# Fitting a nanobody to a NifU domain

An arginine in a target loop sits at the heart of this site, hydrogen-bonded to neighbouring tyrosines of the starting nanobody. The target is a NIF system FeS cluster assembly NifU N-terminal domain-containing protein from Chloroflexota.

Target sequence: MDRQTRIDFILDHYENPRHYGALPDATVTQQGVNPGCGDRVTIYLRVDGDERITAITFEGEGCTISQAGASIVAEMFTGKTLADVEGASAEFILEMFGREIAATRLKCATLGLNATKEAVSRLRITDC

Starting nanobody: EVQLVESGGGVVQPGGSLRLSCAASGFTFSYYTMYWYRQAAGIERELIASIDFFGFTSYVKSVKGRFTISRDNSENTMYLQMNSLRAEDTGLYYCATVRSPSRFEPAGNHWGQGTLVTVSS

Modelled complex:
């Protein structure tokens, strides 16, 4: 994918987010923030009894990269399992954004992913 | 503005095959994860397959190994190849995608009108 197409893809996720909005029946809600730049994302997960993510949505504000990153994560993990989230690395974010953009904006690019992983971690702890 | 039109449904005997198509317009098709859903009479729509930006696919257990989702980004078209069809596969088949119209509005599902698949002896 060339550089211009990747920029347009990122902008499309920013301007038309795939799963934007609060989720009233969320099983867990988790906020992520980047203190240095003021970006924030709130991840909403609804999880069924088979540990499958039946809905994942987000709200937030901040730079284009942080908000597009949250949109990508929400789209990626819809219908996946909690284990899929736990096993995911930041590498797919690097591939989606391209290494040049991701290298300079890694905290922004991974904000949504990290908030989602934290939400899953909280679900695991709460059962105890 | 988003338009999704399904086609390729019909009547087929058990064990038969059908290929469904979904023609998309009004958005940049290649940027979006696309989904197939089905709805049997009296049951809620169920997600059965998805295909993402990279072409990675996902299937529910009941269709895995029998159905194949694919996409042709140059034709703005998604397909569902259905093999080894069973009576329980009967229903309306919808293609779908998810997007918000803007950053100020919640995202929603966009659906086609559906194409009917009937599997009967």
């Amino acid at each position: 994918m060339d550089r211009q197409t990747r920029i347009d893809f990122i902008l499309d996720h920013y301007e038309n987010p795939r799963h934007y909005g609060a989720l009233p029946d969320a099983t867990v809600t988790q906020q992520g923030v980047n203190p240095g730049c003021g970006d924030r994302v709130t991840i909403y997960l609804r999880v069924d009894g088979d540990e499958r993510i039946t809905a994942i949505t987000f709200e937030g504000e901040g730079c284009t990269i942080s908000q597009a990153g949250a949109s990508i994560v929400a789209e990626m993990f819809t219908g996946k399992t909690l284990a899929d989230v736990e096993g995911a690395s930041a590498e797919f974010i690097l591939e989606m954004f391209g290494r040049e953009i991701a290298a300079t904006r890694l905290k922004c690019a991974t904000l949504g992913l990290n908030a989602t992983k934290e939400a899953v971690s909280r679900l695991r702890i709460t059962d105890c | 503005e988003v338009q999704l039109v399904e086609s390729g449904g019909g009547v087929v005997q058990p064990g038969g095959s059908l290929r469904l198509s979904c023609a998309a317009s009004g958005f940049t098709f290649s940027y979006y994860t696309m989904y197939w859903y089905r709805q049997a009479a009296g049951i809620e729509r169920e997600l059965i397959a998805s295909i993402d930006f990279f072409g990675f696919t996902s299937y529910v257990k009941s269709v895995k190994g029998r159905f194949t989702i694919s996409r042709d980004n140059s034709e703005n078209t998604m397909y569902l190849q259905m093999n080894s069809l069973r009576a329980e596969d009967t229903g309306l088949y919808y293609c779908a995608t998810v997007r918000s119209p803007s950053r100020f509005e919640p995202a929603g599902n966009h659906w086609g009108q559906g194409t009917l698949v009937t599997v009967s002896s």

All structures and binding outcomes here are computer predictions, not measurements. Numbering runs sequentially along each chain rather than following an antibody scheme. Swaps are always in the binder, and each candidate builds on the best design so far.

## 1. Phe56 to Ser

Phe56 in CDR2 has no lasting contact with the target. Does shrinking it to Ser matter?

The ranking hardly moves, and the swap is not kept. Ser56 finds no steady partner either, which probably explains the tie.

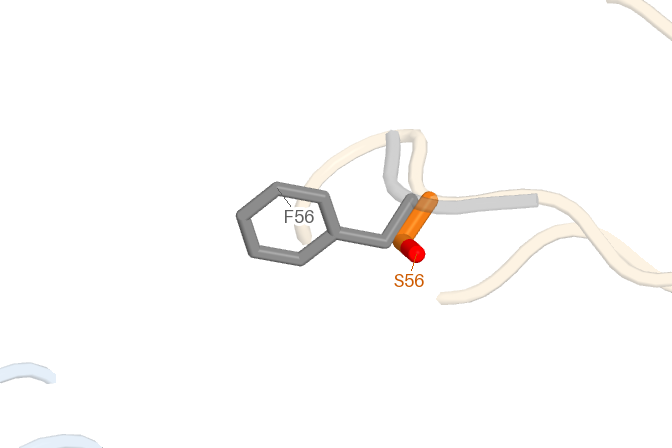
Phe56 to Ser, with the old side chain gray and the new one orange; target residues, otherwise blue, are too distant to appear. These views use one predicted model apiece and draw its polar contacts as dashes; the text counts only contacts that most of the models share.

## 2. Asn109 to Tyr

Asn109 in CDR3 also lacks a steady partner. What does Tyr do here?

Predicted affinity increases, and Tyr109 is carried forward. It grazes target His19 and Thr78, so its longer reach may help, though such light contact is a thin explanation.

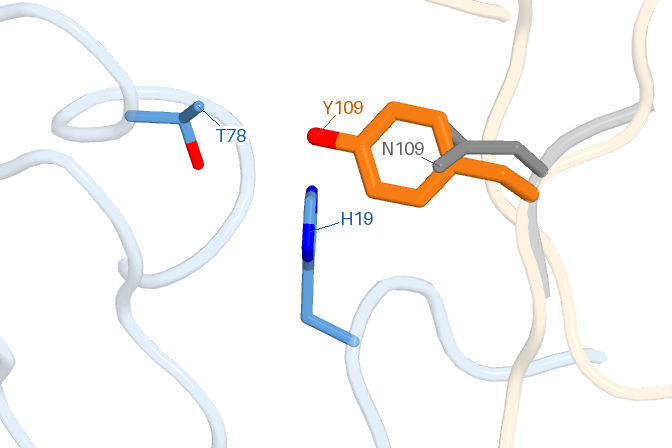
Asn109 to Tyr, with target His19 and Thr78.

## 3. Asp52 to Asn and Phe56 to Ser

In CDR2, Asp52 brushes target Met76 while Phe56 remains unengaged. How do Asn and Ser fare together?

The candidate ranks far worse. Asn52 rests against target Met76, binder Tyr35 hydrogen-bonds to target His19, and binder Phe53 and Phe54 gain hydrophobic contacts. These gains do not explain the drop.

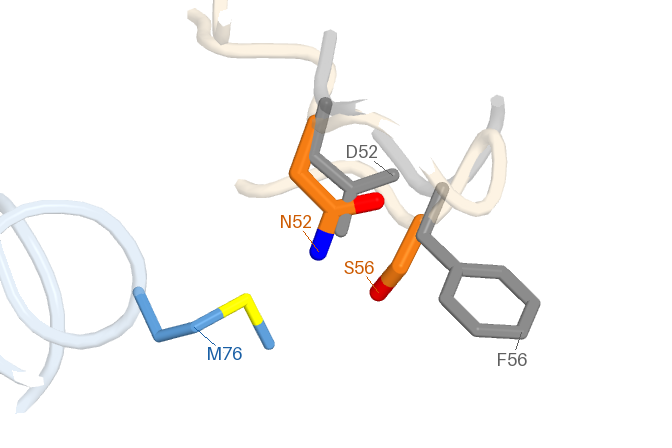
Asp52 to Asn and Phe56 to Ser, with target Met76.

## 4. Phe53 to Leu and Pro106 to Leu

Phe53 in CDR2 lies against target Met1 and Phe9, and Pro106 in CDR3 skims target Tyr20. What if both become Leu?

The pair is predicted to weaken binding greatly. Leu53 trades target Met1 for Met96, Leu106 grazes target Tyr20 and Gly21, and binder Phe54 leaves target Glu95. Losing either the aromatic ring or proline's rigidity could be responsible.

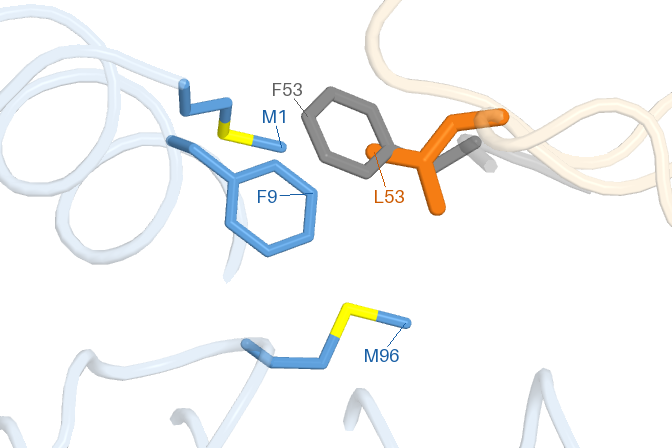
Phe53 to Leu, with target Met1, Phe9 and Met96.

## 5. Tyr32 to Trp and Arg99 to Tyr

Tyr32 in CDR1 hydrogen-bonds to target Asp12 and Arg18, as Arg99 in CDR3 does to target Asn16. How do Trp and Tyr compare?

They rank far worse, and the binder cannot be placed reliably. The new rings may disrupt this polar network, but neither swap can be singled out.

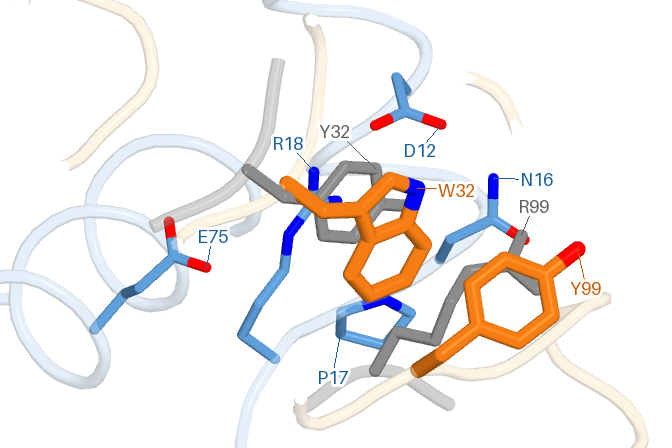
Tyr32 to Trp and Arg99 to Tyr, near target Asp12, Asn16 and Arg18.

## 6. Thr33 to Ser and Val98 to Ser

Thr33 in CDR1 hydrogen-bonds to target Glu75 through backbone and side chain, while Val98 in CDR3 leans on target His19. What follows from Ser at both?

Predicted affinity decreases sharply. Ser33 preserves the bonds, but Ser98 leaves His19 for target Arg18 and Glu75, and binder Ser100 loses its backbone bond to target Asn16. Removing the nonpolar contact with His19 is a plausible cause, though untested alone.

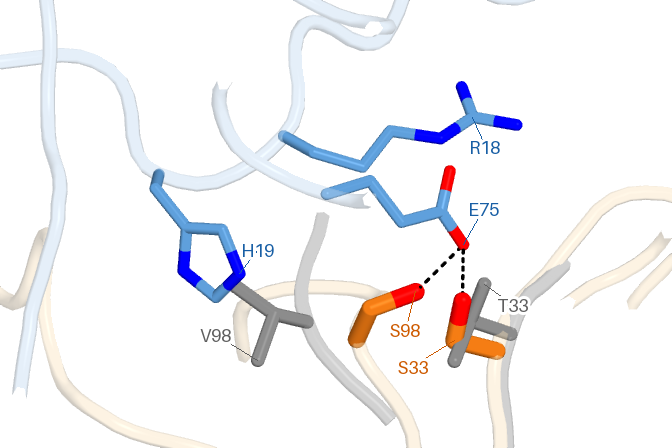
Thr33 to Ser and Val98 to Ser, with target Arg18, His19 and Glu75.

## 7. Arg99 to Gln

Arg99 lies along target Asn16 and hydrogen-bonds to it. What happens with the shorter, neutral Gln?

This swap ranks far worse. Gln99 only brushes target Pro17 and Arg18, and binder Ser100 and Pro101 lose their backbone bonds to Asn16. Arginine's reach probably helps seat CDR3 on this loop.

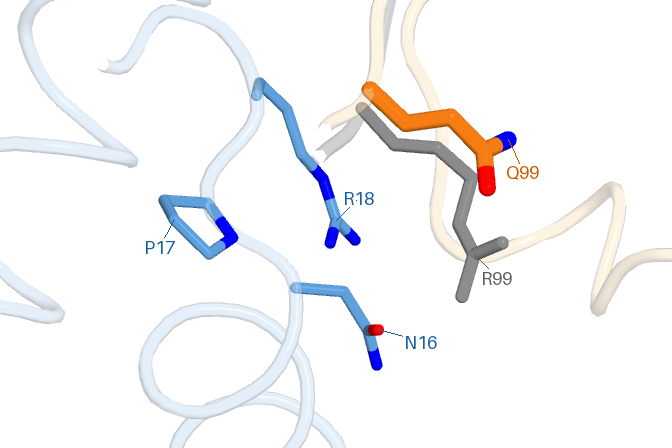
Arg99 to Gln, with target Asn16, Pro17 and Arg18.

## 8. Tyr32 to Ala and Ser58 to Thr

Tyr32 bridges target Asp12 and Arg18, and Ser58 in CDR2 lightly touches target Lys80. What is the effect of Ala and Thr?

Binding is predicted to weaken severely, and no dependable arrangement emerges. Loss of the tyrosine's ring and hydroxyl seems the likelier cause, although Thr58 may contribute.

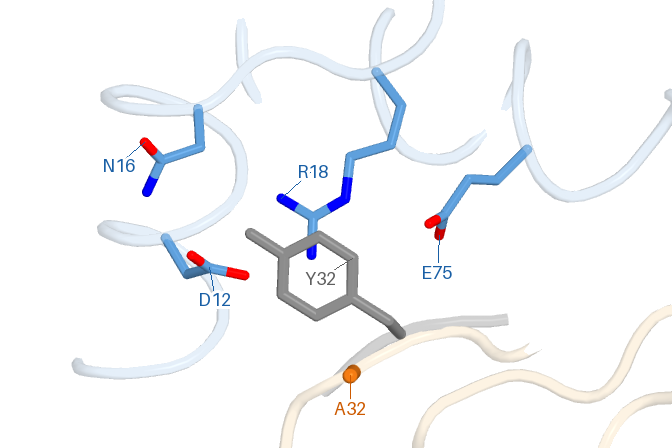
Tyr32 to Ala, with target Asp12, Asn16, Arg18 and Glu75.

## 9. Tyr31 to Met and Thr33 to Leu

Tyr31 in CDR1 covers Asp8, Phe9 and Asp12 on a target helix, and Thr33 holds target Glu75. How do Met and Leu perform?

The candidate ranks far worse, with its position on the target uncertain. Met lacks a flat face for the helix, and Leu may crowd Glu75; either could account for the result.

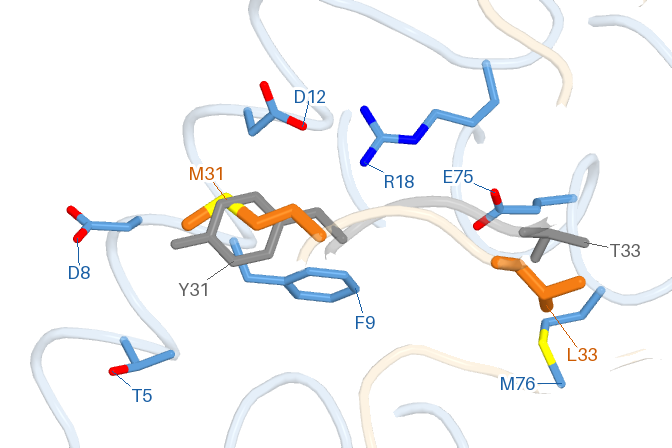
Tyr31 to Met and Thr33 to Leu, near target Asp8, Phe9, Asp12 and Glu75.

## 10. Thr33 to Ala and Asp52 to Asn

Thr33 offers its hydroxyl to target Glu75, and Asp52 just reaches target Met76. What if they become Ala and Asn?

The pair is predicted to strengthen binding, and both swaps are kept. Ala33 retains the backbone bond to Glu75, while Asn52 grazes Glu75 and Met76. Binder Tyr35 bonds to target His19, and the backbone of framework Leu47 bonds to target Arg52.

Removing a negative charge near Glu75 may help. Yet Asn52 also appears in candidate 3, so any benefit seems to depend on its neighbours.

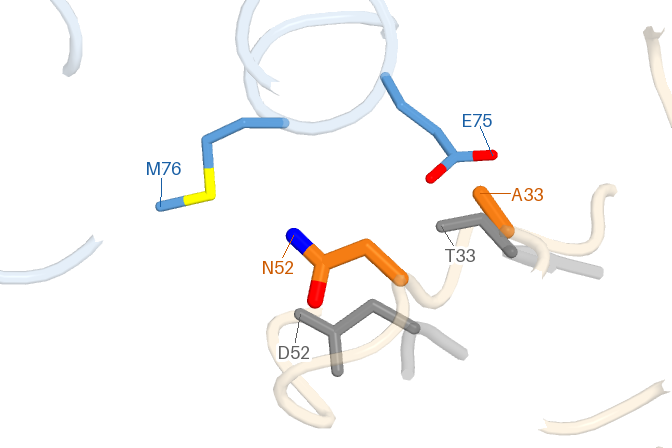
Thr33 to Ala and Asp52 to Asn, with target Glu75 and Met76.

## 11. Ser58 to Gln

Ser58 now hydrogen-bonds to the backbone of target Gly79. Does the longer Gln change anything?

Predicted affinity decreases. Gln58 keeps that bond and adds contact with target Lys80, but binder Tyr35 and Leu47 lose their new hydrogen bonds. The extra length may nudge this face of the binder out of place.

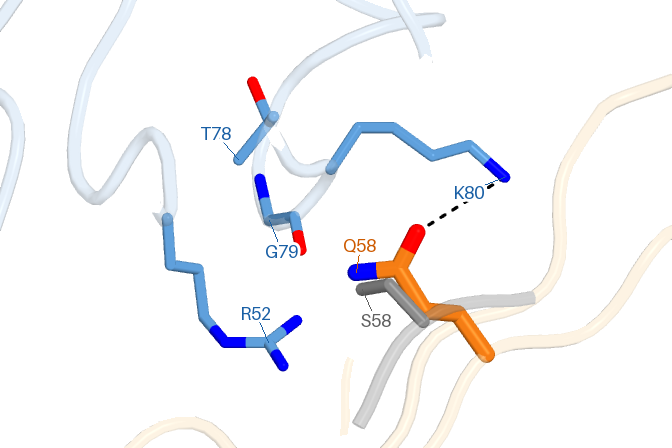
Ser58 to Gln, with target Arg52, Thr78, Gly79 and Lys80.

## 12. Tyr31 to Arg and Arg99 to Tyr

Tyr31 rests on target Asp8, Phe9 and Asp12, and Arg99 bonds to target Asn16. What comes of exchanging their side chains?

The exchange ranks far worse. Arg31 retains only a backbone bond to target Arg18, Tyr99 scarcely reaches Asn16, and binder Tyr32 loses its bonds to Asp12 and Arg18. Both swaps plausibly contribute.

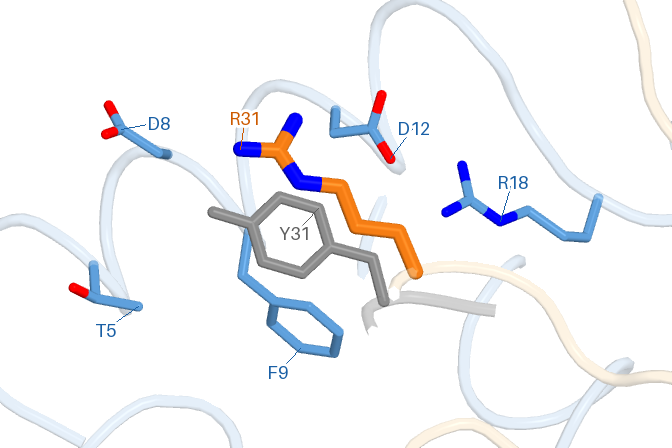
Tyr31 to Arg, near target Asp8, Phe9, Asp12 and Arg18.

## 13. Tyr31 to Phe and Thr57 to Val

Tyr31 covers the same helix, and binder Thr57 in CDR2 bonds through its backbone to target Lys80. What happens when both lose their hydroxyls?

Predicted affinity is about the same, so neither swap is kept. Phe31 preserves the helix contacts and adds target Thr5, while Val57 maintains the backbone bond. Both hydroxyls appear dispensable.

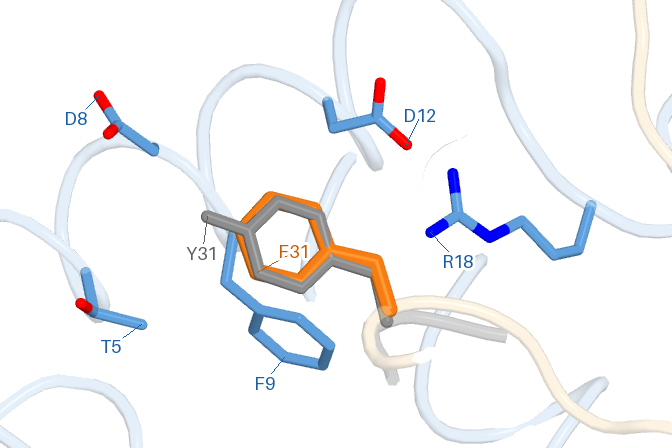
Tyr31 to Phe, near target Thr5, Asp8, Phe9 and Asp12.

## 14. Tyr32 to Trp and Ser100 to Phe

Tyr32 bonds to target Asp12 and Arg18, and the backbone of Ser100 in CDR3 bonds to target Asn16 and Pro17. How do Trp and Phe fare?

They are predicted to weaken binding substantially, leaving no trustworthy model of the complex. Added bulk at either position may obstruct a close approach to the target loop.

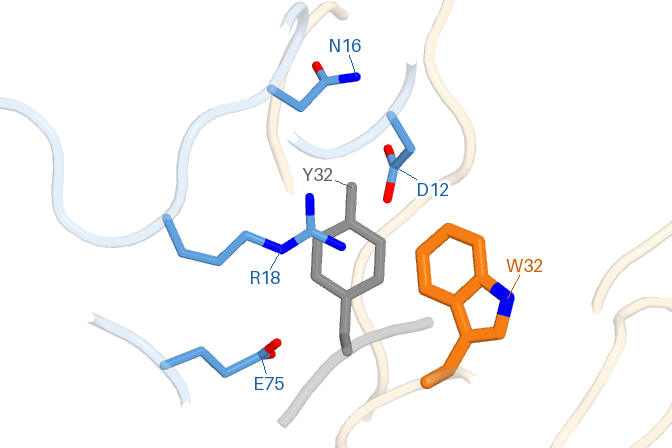
Tyr32 to Trp, with target Asp12, Asn16, Arg18 and Glu75.

## 15. Phe56 to Ser and Ala107 to Leu

Phe56 now touches target Met76. Ala107 in CDR3 sits against target His19 and Tyr20, pairing backbones with the latter. What do Ser and Leu bring?

This candidate ranks better, and both swaps are carried forward. Ser56 hydrogen-bonds to target Lys80, and Leu107 settles against target Gly21 and Thr57. These contacts apparently outweigh the backbone bonds lost at binder positions 57, 100, 101 and 107, though the credit cannot be divided between the swaps.

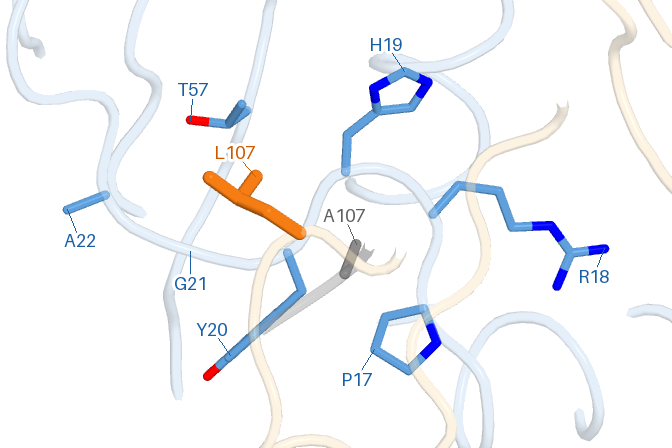
Ala107 to Leu, near target His19, Tyr20, Gly21 and Thr57.

## 16. Tyr31 to Arg

Tyr31 lies on target Phe9 and Asp12, with its backbone bonded to target Arg18. What does Arg do on its own?

Predicted affinity decreases steeply. Only the backbone bond survives at Arg31, and binder Tyr32 lets go of Asp12. Despite its acidic residues, the helix seems to prefer a ring to a positive charge here.

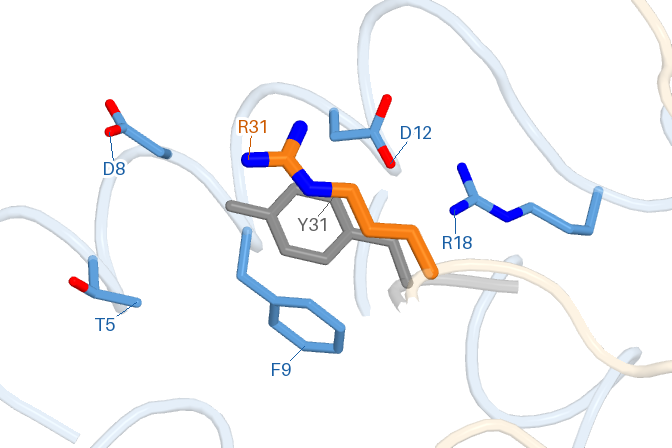
Tyr31 to Arg, near target Asp8, Phe9, Asp12 and Arg18.

## 17. Ala33 to Arg

Ala33 touches target Glu75 and bonds to it through the backbone. How does Arg fare beside this acid?

It ranks far worse, and no convincing placement is found. There is probably too little room for so long a side chain, whatever the attraction between the charges.

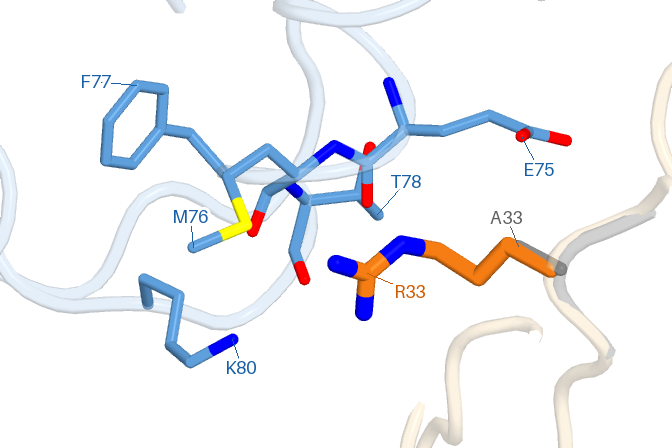
Ala33 to Arg, laid onto the earlier design's pose, near target Glu75, Met76, Phe77, Thr78 and Lys80.

## The best design and what the target wants

Candidate 15 is the best overall: EVQLVESGGGVVQPGGSLRLSCAASGFTFSYYAMYWYRQAAGIERELIASINFFGSTSYVKSVKGRFTISRDNSENTMYLQMNSLRAEDTGLYYCATVRSPSRFEPLGYHWGQGTLVTVSS

It carries Thr33 to Ala, Asp52 to Asn, Phe56 to Ser, Ala107 to Leu and Asn109 to Tyr. It ranks far better than the start, and its interface is predicted with confidence.

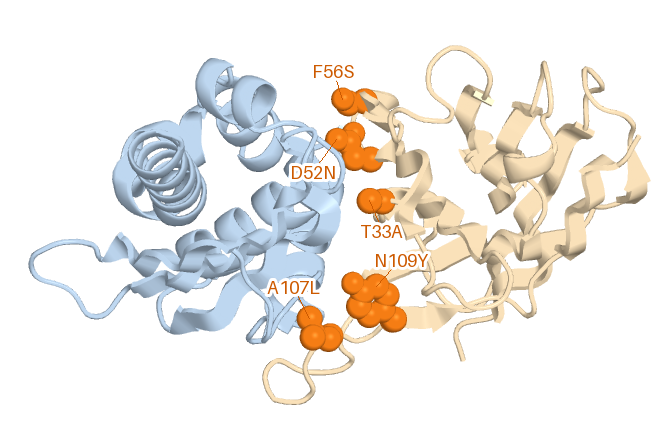
The final complex, with the target pale blue, the binder pale orange and side chains that differ from the start as orange spheres.

In CDR1, the predictions favor an aromatic ring at position 31 against target Phe9 and Asp12, Tyr32 bridging target Asp12 and Arg18, and a small residue at 33 whose backbone reaches target Glu75. Nearby, binder Tyr35 bonds to target His19.

In CDR2, they favor Phe53 and Phe54 on the hydrophobic patch around target Phe9, Met76, Phe92 and Met96, with small polar residues at 56 and 58 facing target Lys80 and Gly79. Asn52 is favored when paired with Ala33.

In CDR3, they favor nonpolar Val98 on target His19, Arg99 on target Asn16, compact Ser100 beside target Pro17, and Leu107, alongside Ser56, reaching target Gly21 and Thr57. Tyr109 also helps, without a firm contact in the final model.

The clearest swaps to avoid are Arg at 31 or 33 and Gln at 58 or 99. Paired swaps also caution against replacing Tyr32, Phe53, Val98 or Ser100. Around this target's acidic residues, a well-fitting shape appears to matter more to predicted binding than an opposite charge.